Mutating a minibinder against a winged helix-turn-helix protein

The target was a winged helix-turn-helix domain-containing protein from Actinomycetes, possibly a single domain of it.

Target sequence: VDPVARRVTRGGEEITLSAREFDILYLLASSAGQVVTRLTILDEVWDGETDLRSNVIDVHLAAIRAKIDKPFGTDTITTLRGVGYRLDPPATTR

Starting binder sequence: SNRFKKALILIIRAFFESLRRNGSPETLRYLRRHLRRAERYLSRAPDSPNSEFRREFLEFYISELREIIEEIESR

In silico complex, binder last:
């Protein structure tokens, strides 16, 4: 058994992400500090296949926050209403 | 920040491990798409706040993708 997979499963099955959740997290992390628009997320993750006004991104972000922020007491994903989302890593420590 | 980066690494590895077990043509196509996208982002990463985090994240991500793809293809 892979030790990493075992720890994630033992530490809380809520850390396992669906493919869509992972794709959104990847997009935000790869653009950290920058706003990623809702249109960009729909284009990159759904290939523009869903309704622009759908709340599907918000539903997925709630699941992501429950998995990456809640267990660690962080608040890294900011919603900018009507615009998009931004991931800010926690303040750097030395 | 260190805890956040470690948690992110663990989450990425857990996700890729679940895909590693699958090994289907669809899974390989997904991994290759992510690899190409990550390589493009790394080559175009602007000098901005959090650029060090982004570069480190992308370099780690690409390394993991290459390892997983190679392992599946070698089966």
């Amino acid at each position: 058994v892979d030790p990493v997979a075992r720890r994630v499963t033992r530490g809380g099955e809520e850390i396992t992400l669906s493919a869509r959740e992972f794709d959104i997290l990847y997009l935000l992390a790869s653009s950290a500090g920058q706003v990623v628009t809702r249109l960009t997320i729909l284009d990159e993750v759904w290939d523009g296949e869903t309704d622009l006004r759908s709340n599907v991104i918000d539903v997925h972000l709630a699941a992501i926050r429950a998995k990456i922020d809640k267990p660690f007491g962080t608040d890294t994903i900011t919603t900018l209403r009507g615009v998009g989302y931004r991931l800010d890593p926690p303040a750097t420590t030395r | 920040s260190n805890r956040f980066k470690k948690a992110l690494i663990l989450i990425i590895r857990a996700f890729f491990e679940s895909l590693r077990r699958n090994g289907s043509p669809e899974t390989l196509r997904y991994l290759r798409r992510h690899l190409r996208r990550a390589e493009r982002y790394l080559s175009r990463a602007p000098d901005s706040p959090n650029s060090e985090f982004r570069r480190e994240f992308l370099e780690f991500y690409i390394s993991e993708l290459r390892e997983i793809i190679e392992e599946i293809e070698s089966r």

All structures and binding outcomes here were computed, and none was checked by experiment.

1. The first round tested R54->F, and predicted binding was sharply reduced. In the binder's third helix, R54 had rested against target S30 and S31; with phenylalanine, the binder could not be placed reliably. This small polar patch probably suited a flexible, polar side chain better than a rigid ring.

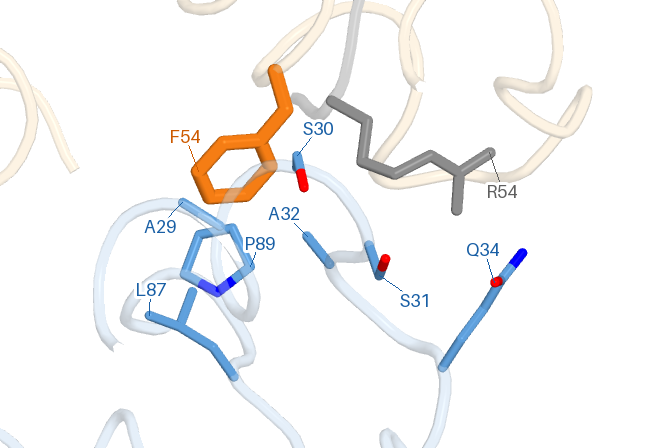
R54->F near target S30, S31 and A32, with the old side chain gray, the new one orange and target residues blue. These views use one predicted model apiece and draw its polar contacts as dashes; the discussion ignores those that don't recur across predictions.

2. Y30->F/F57->V came out far behind in the prediction. Binder Y30, in helix 2, had hydrogen-bonded to target D23, while F57, in helix 3, had covered target Y26, A29 and S30. The mutant had no dependable docked structure. Either the missing hydroxyl or the smaller hydrophobic side chain could have been responsible.

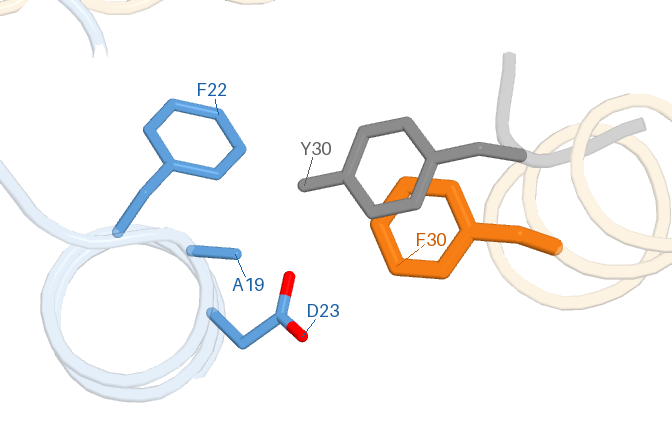
Y30->F beside target A19, F22 and D23.

3. With L58->A, predicted binding was reduced. The helix 3 leucine had touched target S30, whereas alanine made no lasting contact. Binder Y41 gained a hydrogen bond to the target S30 backbone, but binder F4, A14 and R37 lost contacts. Leucine's bulk may have helped seat the helices.

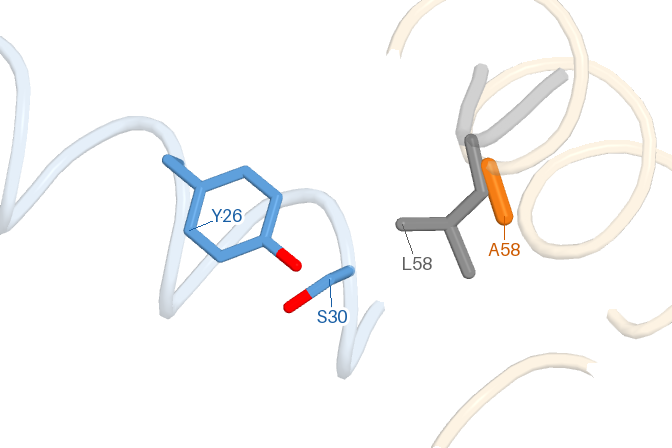
L58->A beside target Y26 and S30.

4. Y30->F/H34->Q fell well behind the parent sequence in the prediction. Both helix 2 residues had hydrogen-bonded to target D23, and H34 had also leaned on target Y26. No trustworthy binding arrangement remained. Together with round 2, this suggested that the bonds to D23 mattered, although Y30->F was never tested alone.

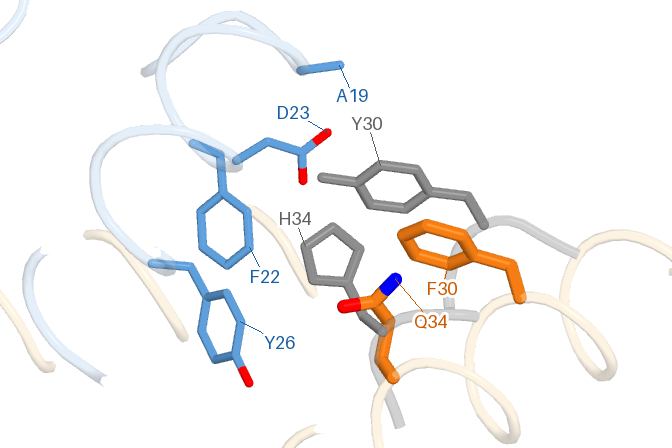
Y30->F/H34->Q near target F22, D23 and Y26.

5. I11->R/F15->N greatly reduced predicted binding. In helix 1, binder I11 had met target I15, L17 and I68, and binder F15 had met target A19 and F22. The mutant's position was uncertain. Placing a charge and an amide against this hydrophobic surface was probably costly, but their effects could not be separated.

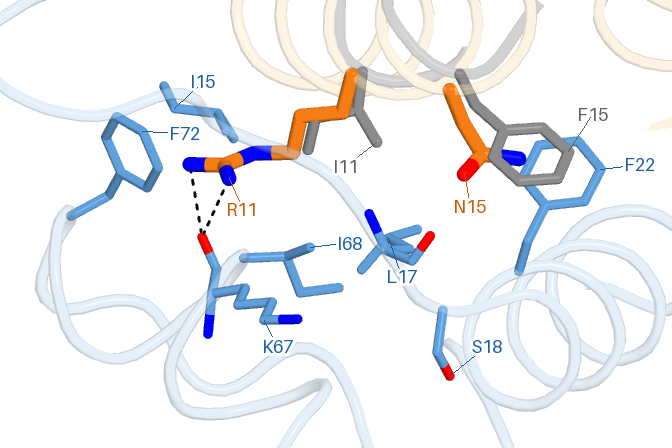
I11->R/F15->N near target I15, L17, F22 and I68.

6. Y41->K came out far ahead in the prediction. The helix 2 tyrosine had lain against target Y26, L27 and S30, whereas lysine hydrogen-bonded to target S30 and S31. Its flexible chain and amino group apparently suited the serines better. In helix 1, F4 gained target I68, while I11 lost target I15 and A14 lost target V8. This mutant became the parent sequence.

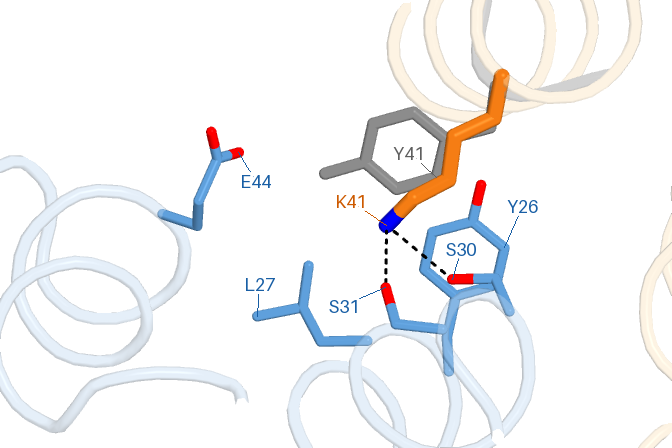
Y41->K near target Y26, L27, S30 and S31.

7. For F15->Y/L58->Y, predicted binding dropped steeply. Binder F15 had contacted target A19 and F22, and binder L58 had contacted target Y26 and S30. The mutant yielded no convincing complex. A buried hydroxyl at 15 or crowding at 58 were both possible causes.

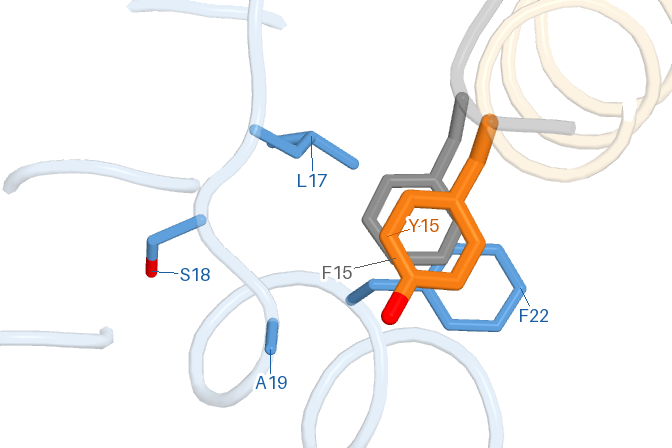
F15->Y beside target L17, A19 and F22.

8. I11->V left predicted binding essentially unchanged. Valine kept the contact with target L17 but no longer reached target I68, so that extra reach seemed dispensable. The parent sequence kept isoleucine.

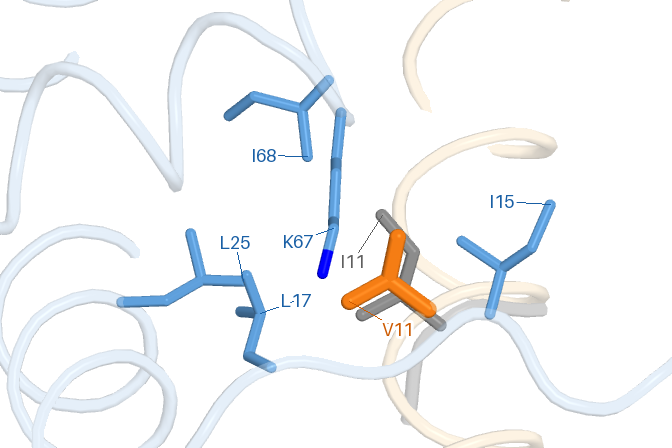
I11->V near target I15, L17 and I68.

9. E26->V came out level in the prediction and was not retained. This helix 2 glutamate had no stable partner on the target, and valine only grazed target V1 and D2. Binder L58 lost its contact with target Y26. Position 26 was probably too peripheral to contribute much.

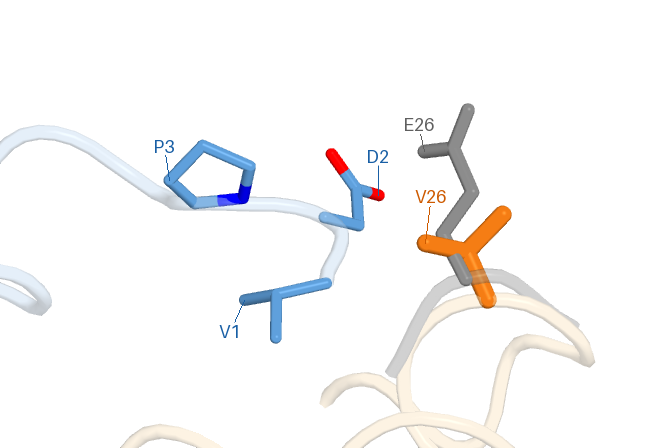
E26->V near target V1, D2 and P3.

10. Predicted binding was improved by A7->I/Y61->F. In helix 1, isoleucine met target F72 as alanine had; in helix 3, phenylalanine kept tyrosine's contacts with target F22 and Y26. Binder R37 gained a hydrogen bond to the target E44 backbone. Both mutations put more hydrophobic side chains against aromatic rings, a plausible benefit, though neither could be credited alone. Both joined K41 in the parent sequence.

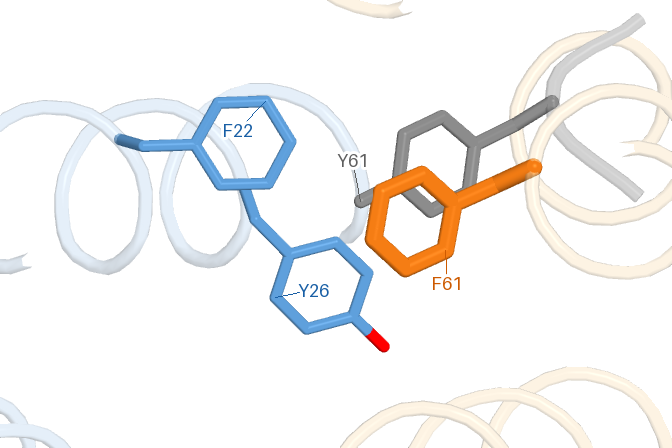
Y61->F beside target F22 and Y26.

11. F15->R/R33->K made no appreciable difference to predicted binding and was set aside. Binder R15 still contacted target A19 and F22, perhaps through its aliphatic stem. In helix 2, K33 lost the salt bridges that R33 had formed with target D23 and D47. Binder I11 gained target F22, while binder F16 and A38 lost contacts. Neither the ring at 15 nor those salt bridges appeared essential.

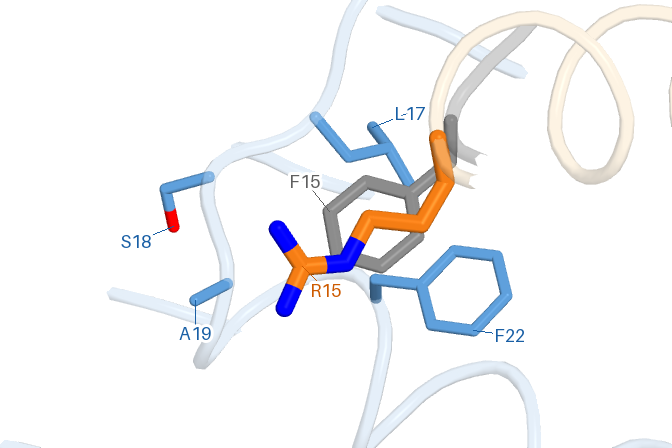
F15->R beside target L17, A19 and F22.

12. F15->I/F16->W finished far behind in the prediction. Both helix 1 positions still touched target F22, but the new isoleucine exchanged target A19 for V4. Binder A38 and L58 lost target Y26, and binder R54 lost target A32. These distant losses suggested that the branched isoleucine, the larger tryptophan or both had shifted the binder.

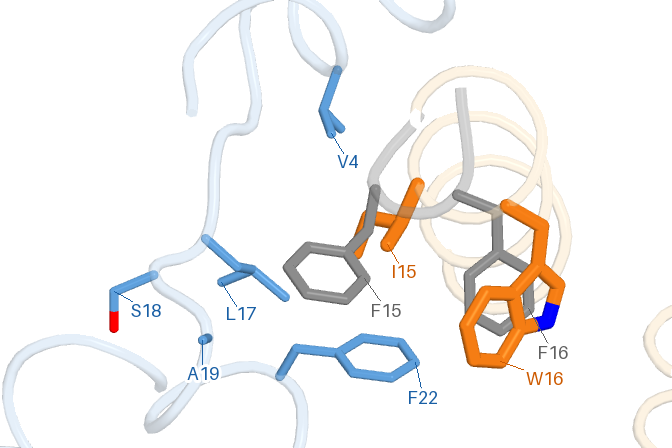
F15->I/F16->W near target V4, A19 and F22.

13. After F4->L, predicted binding was about the same. Near the start of helix 1, F4 had spanned target I68, T76, L87, P89 and P90; leucine kept only the prolines. Binder R37 lost its hydrogen bond to the target E44 backbone, but binder I7 reached target I68, possibly compensating. F4 stayed in the parent sequence.

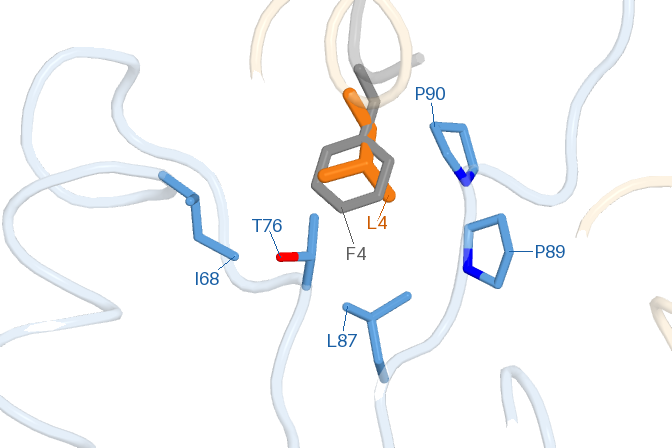
F4->L among target I68, T76, L87, P89 and P90.

14. F4->L/F15->R also drew level in the prediction. Binder L4 again kept only target P89 and P90, and binder R15 kept target A19 and F22. The surrounding adjustments seen in rounds 11 and 13 recurred. Losing both rings was tolerated, but neither mutation was carried forward.

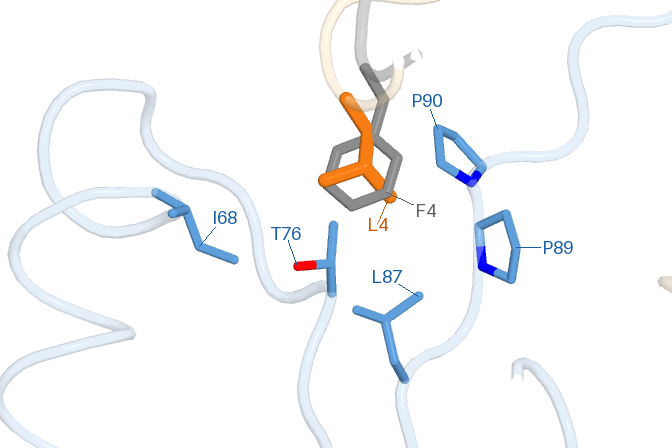
F4->L near target I68, L87, P89 and P90.

15. Predicted binding was unchanged by N50->E. Asparagine, in the binder loop before helix 3, had touched target A32 and P89, while glutamate held no persistent contact. Those loop contacts seemed to add little, and the parent sequence stood.

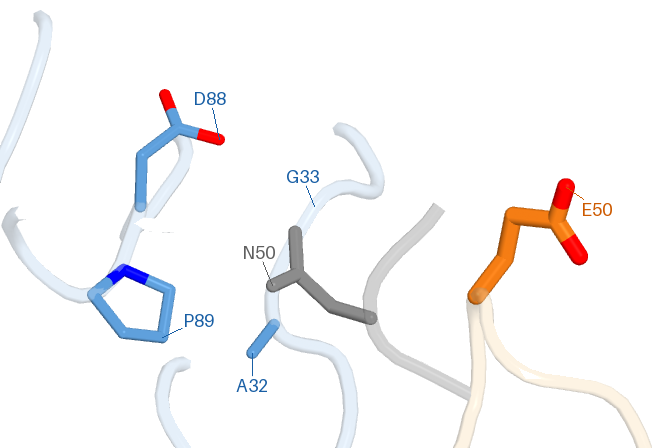
N50->E near target A32, D88 and P89.

16. I12->F came out neither ahead nor behind in the prediction and was not kept. The helix 1 isoleucine had touched target F22, and phenylalanine extended to target L25 and Y26 as well. Binder H34 gained target F22, but binder K41 lost its hydrogen bond to target S30, which may have offset the added hydrophobic contact.

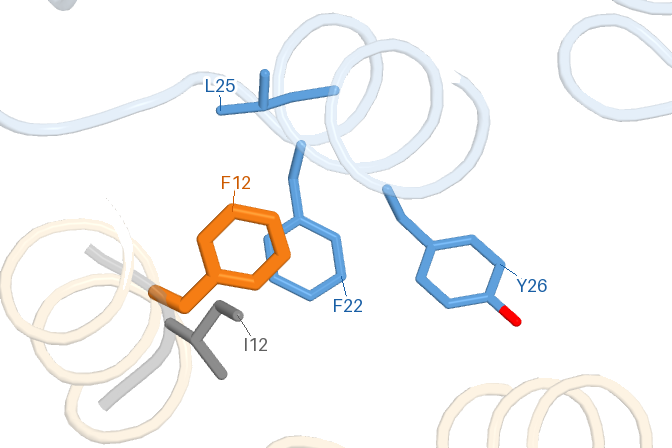
I12->F beside target F22, L25 and Y26.

17. L58->F came out behind in the prediction. Phenylalanine kept leucine's contacts with target Y26 and S30. However, binder A38 lost target Y26, and binder K41 lost its close fit against target S30 and its hydrogen bond to S31. The ring probably crowded helix 2. Since alanine had also fared worse, position 58 appeared to favor an intermediate size.

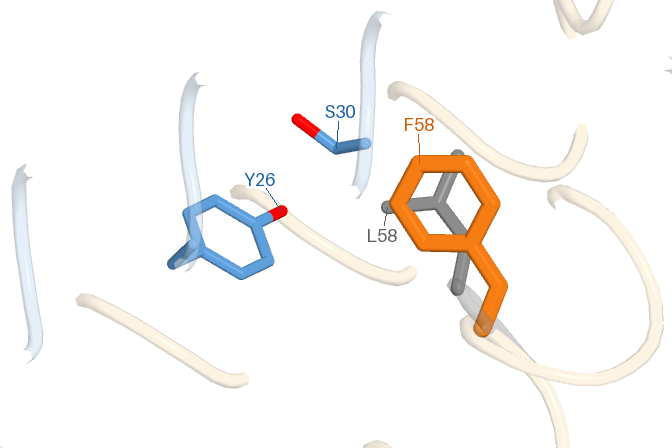
L58->F beside target Y26 and S30.

18. With F15->M/A38->F, predicted binding was heavily reduced. Binder F15 had lain against target A19 and F22, and A38, in helix 2, against target Y26. The mutant could not be docked with any certainty. Because position 15 had tolerated arginine, a clash from the large ring at 38 seemed likelier, though this was not isolated.

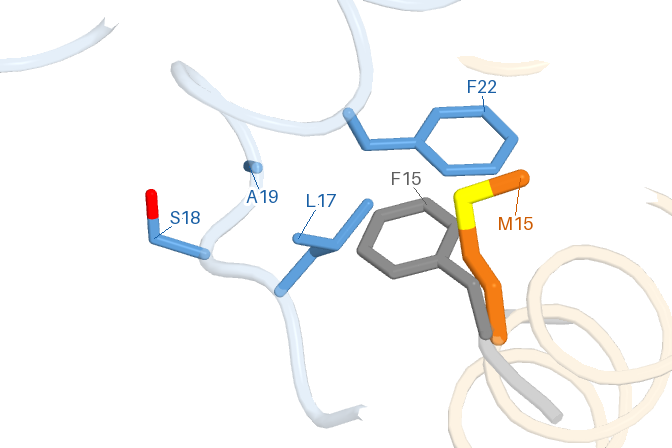
F15->M near target A19 and F22, with the mutant laid onto the parent sequence's pose.

19. I11->A left predicted binding much as it was and was not adopted. Isoleucine had contacted target I15, L17, L25 and I68; alanine kept only target I15. Binder I7 picked up target I68, perhaps covering part of the gap. As with valine, a smaller nonpolar side chain sufficed.

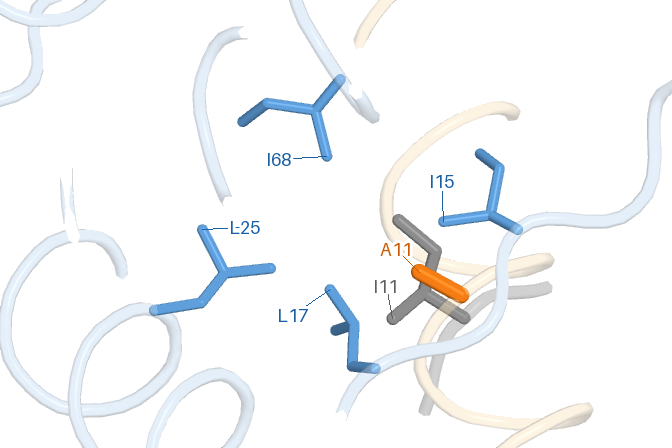
I11->A near target I15, L17, L25 and I68.

The best design carried A7->I/Y41->K/Y61->F. It had a confidently modelled interface and came out far ahead of the starting binder in the prediction.

Final binder sequence: SNRFKKILILIIRAFFESLRRNGSPETLRYLRRHLRRAERKLSRAPDSPNSEFRREFLEFFISELREIIEEIESR

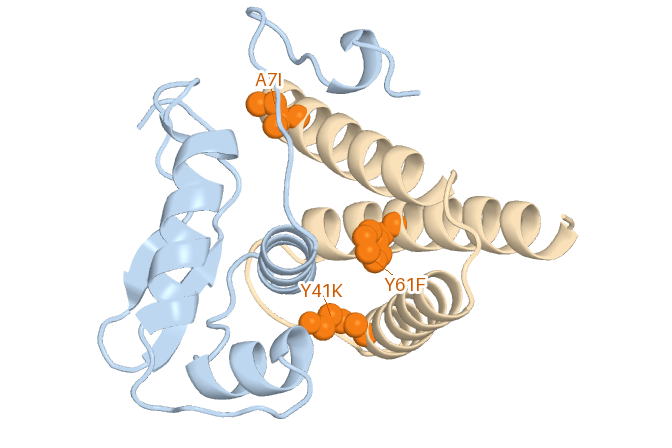
The whole final complex, with the target pale blue, the binder pale orange and side chains that differ from the start as orange spheres.

The predictions favored a hydrophobic binder face with well-placed polar groups at its edge. Binder I12, F15, F16, F57 and F61 covered the region around target F22 and Y26, while F4, I7, L8 and I11 covered the surface running from target L25 through I68 and F72 to P90. The pairing of I7 with F61 was preferred to alanine with tyrosine. At target S30 and S31, the predictions favored long polar side chains, lysine at binder position 41 and arginine at 54, over aromatic rings. Position 58 did best with leucine.

On evidence from paired mutations only, the predictions also favored keeping binder Y30 and H34 as hydrogen-bond partners for target D23, a large hydrophobic residue at 57 and a small one at 38. Binder positions 4, 11, 12, 26, 33 and 50 tolerated some changes without gain, as did 15 with arginine. The changes to avoid were rings at 54 or 58, alanine at 58 and, less certainly, charge at 11 or extra bulk at 16 or 38.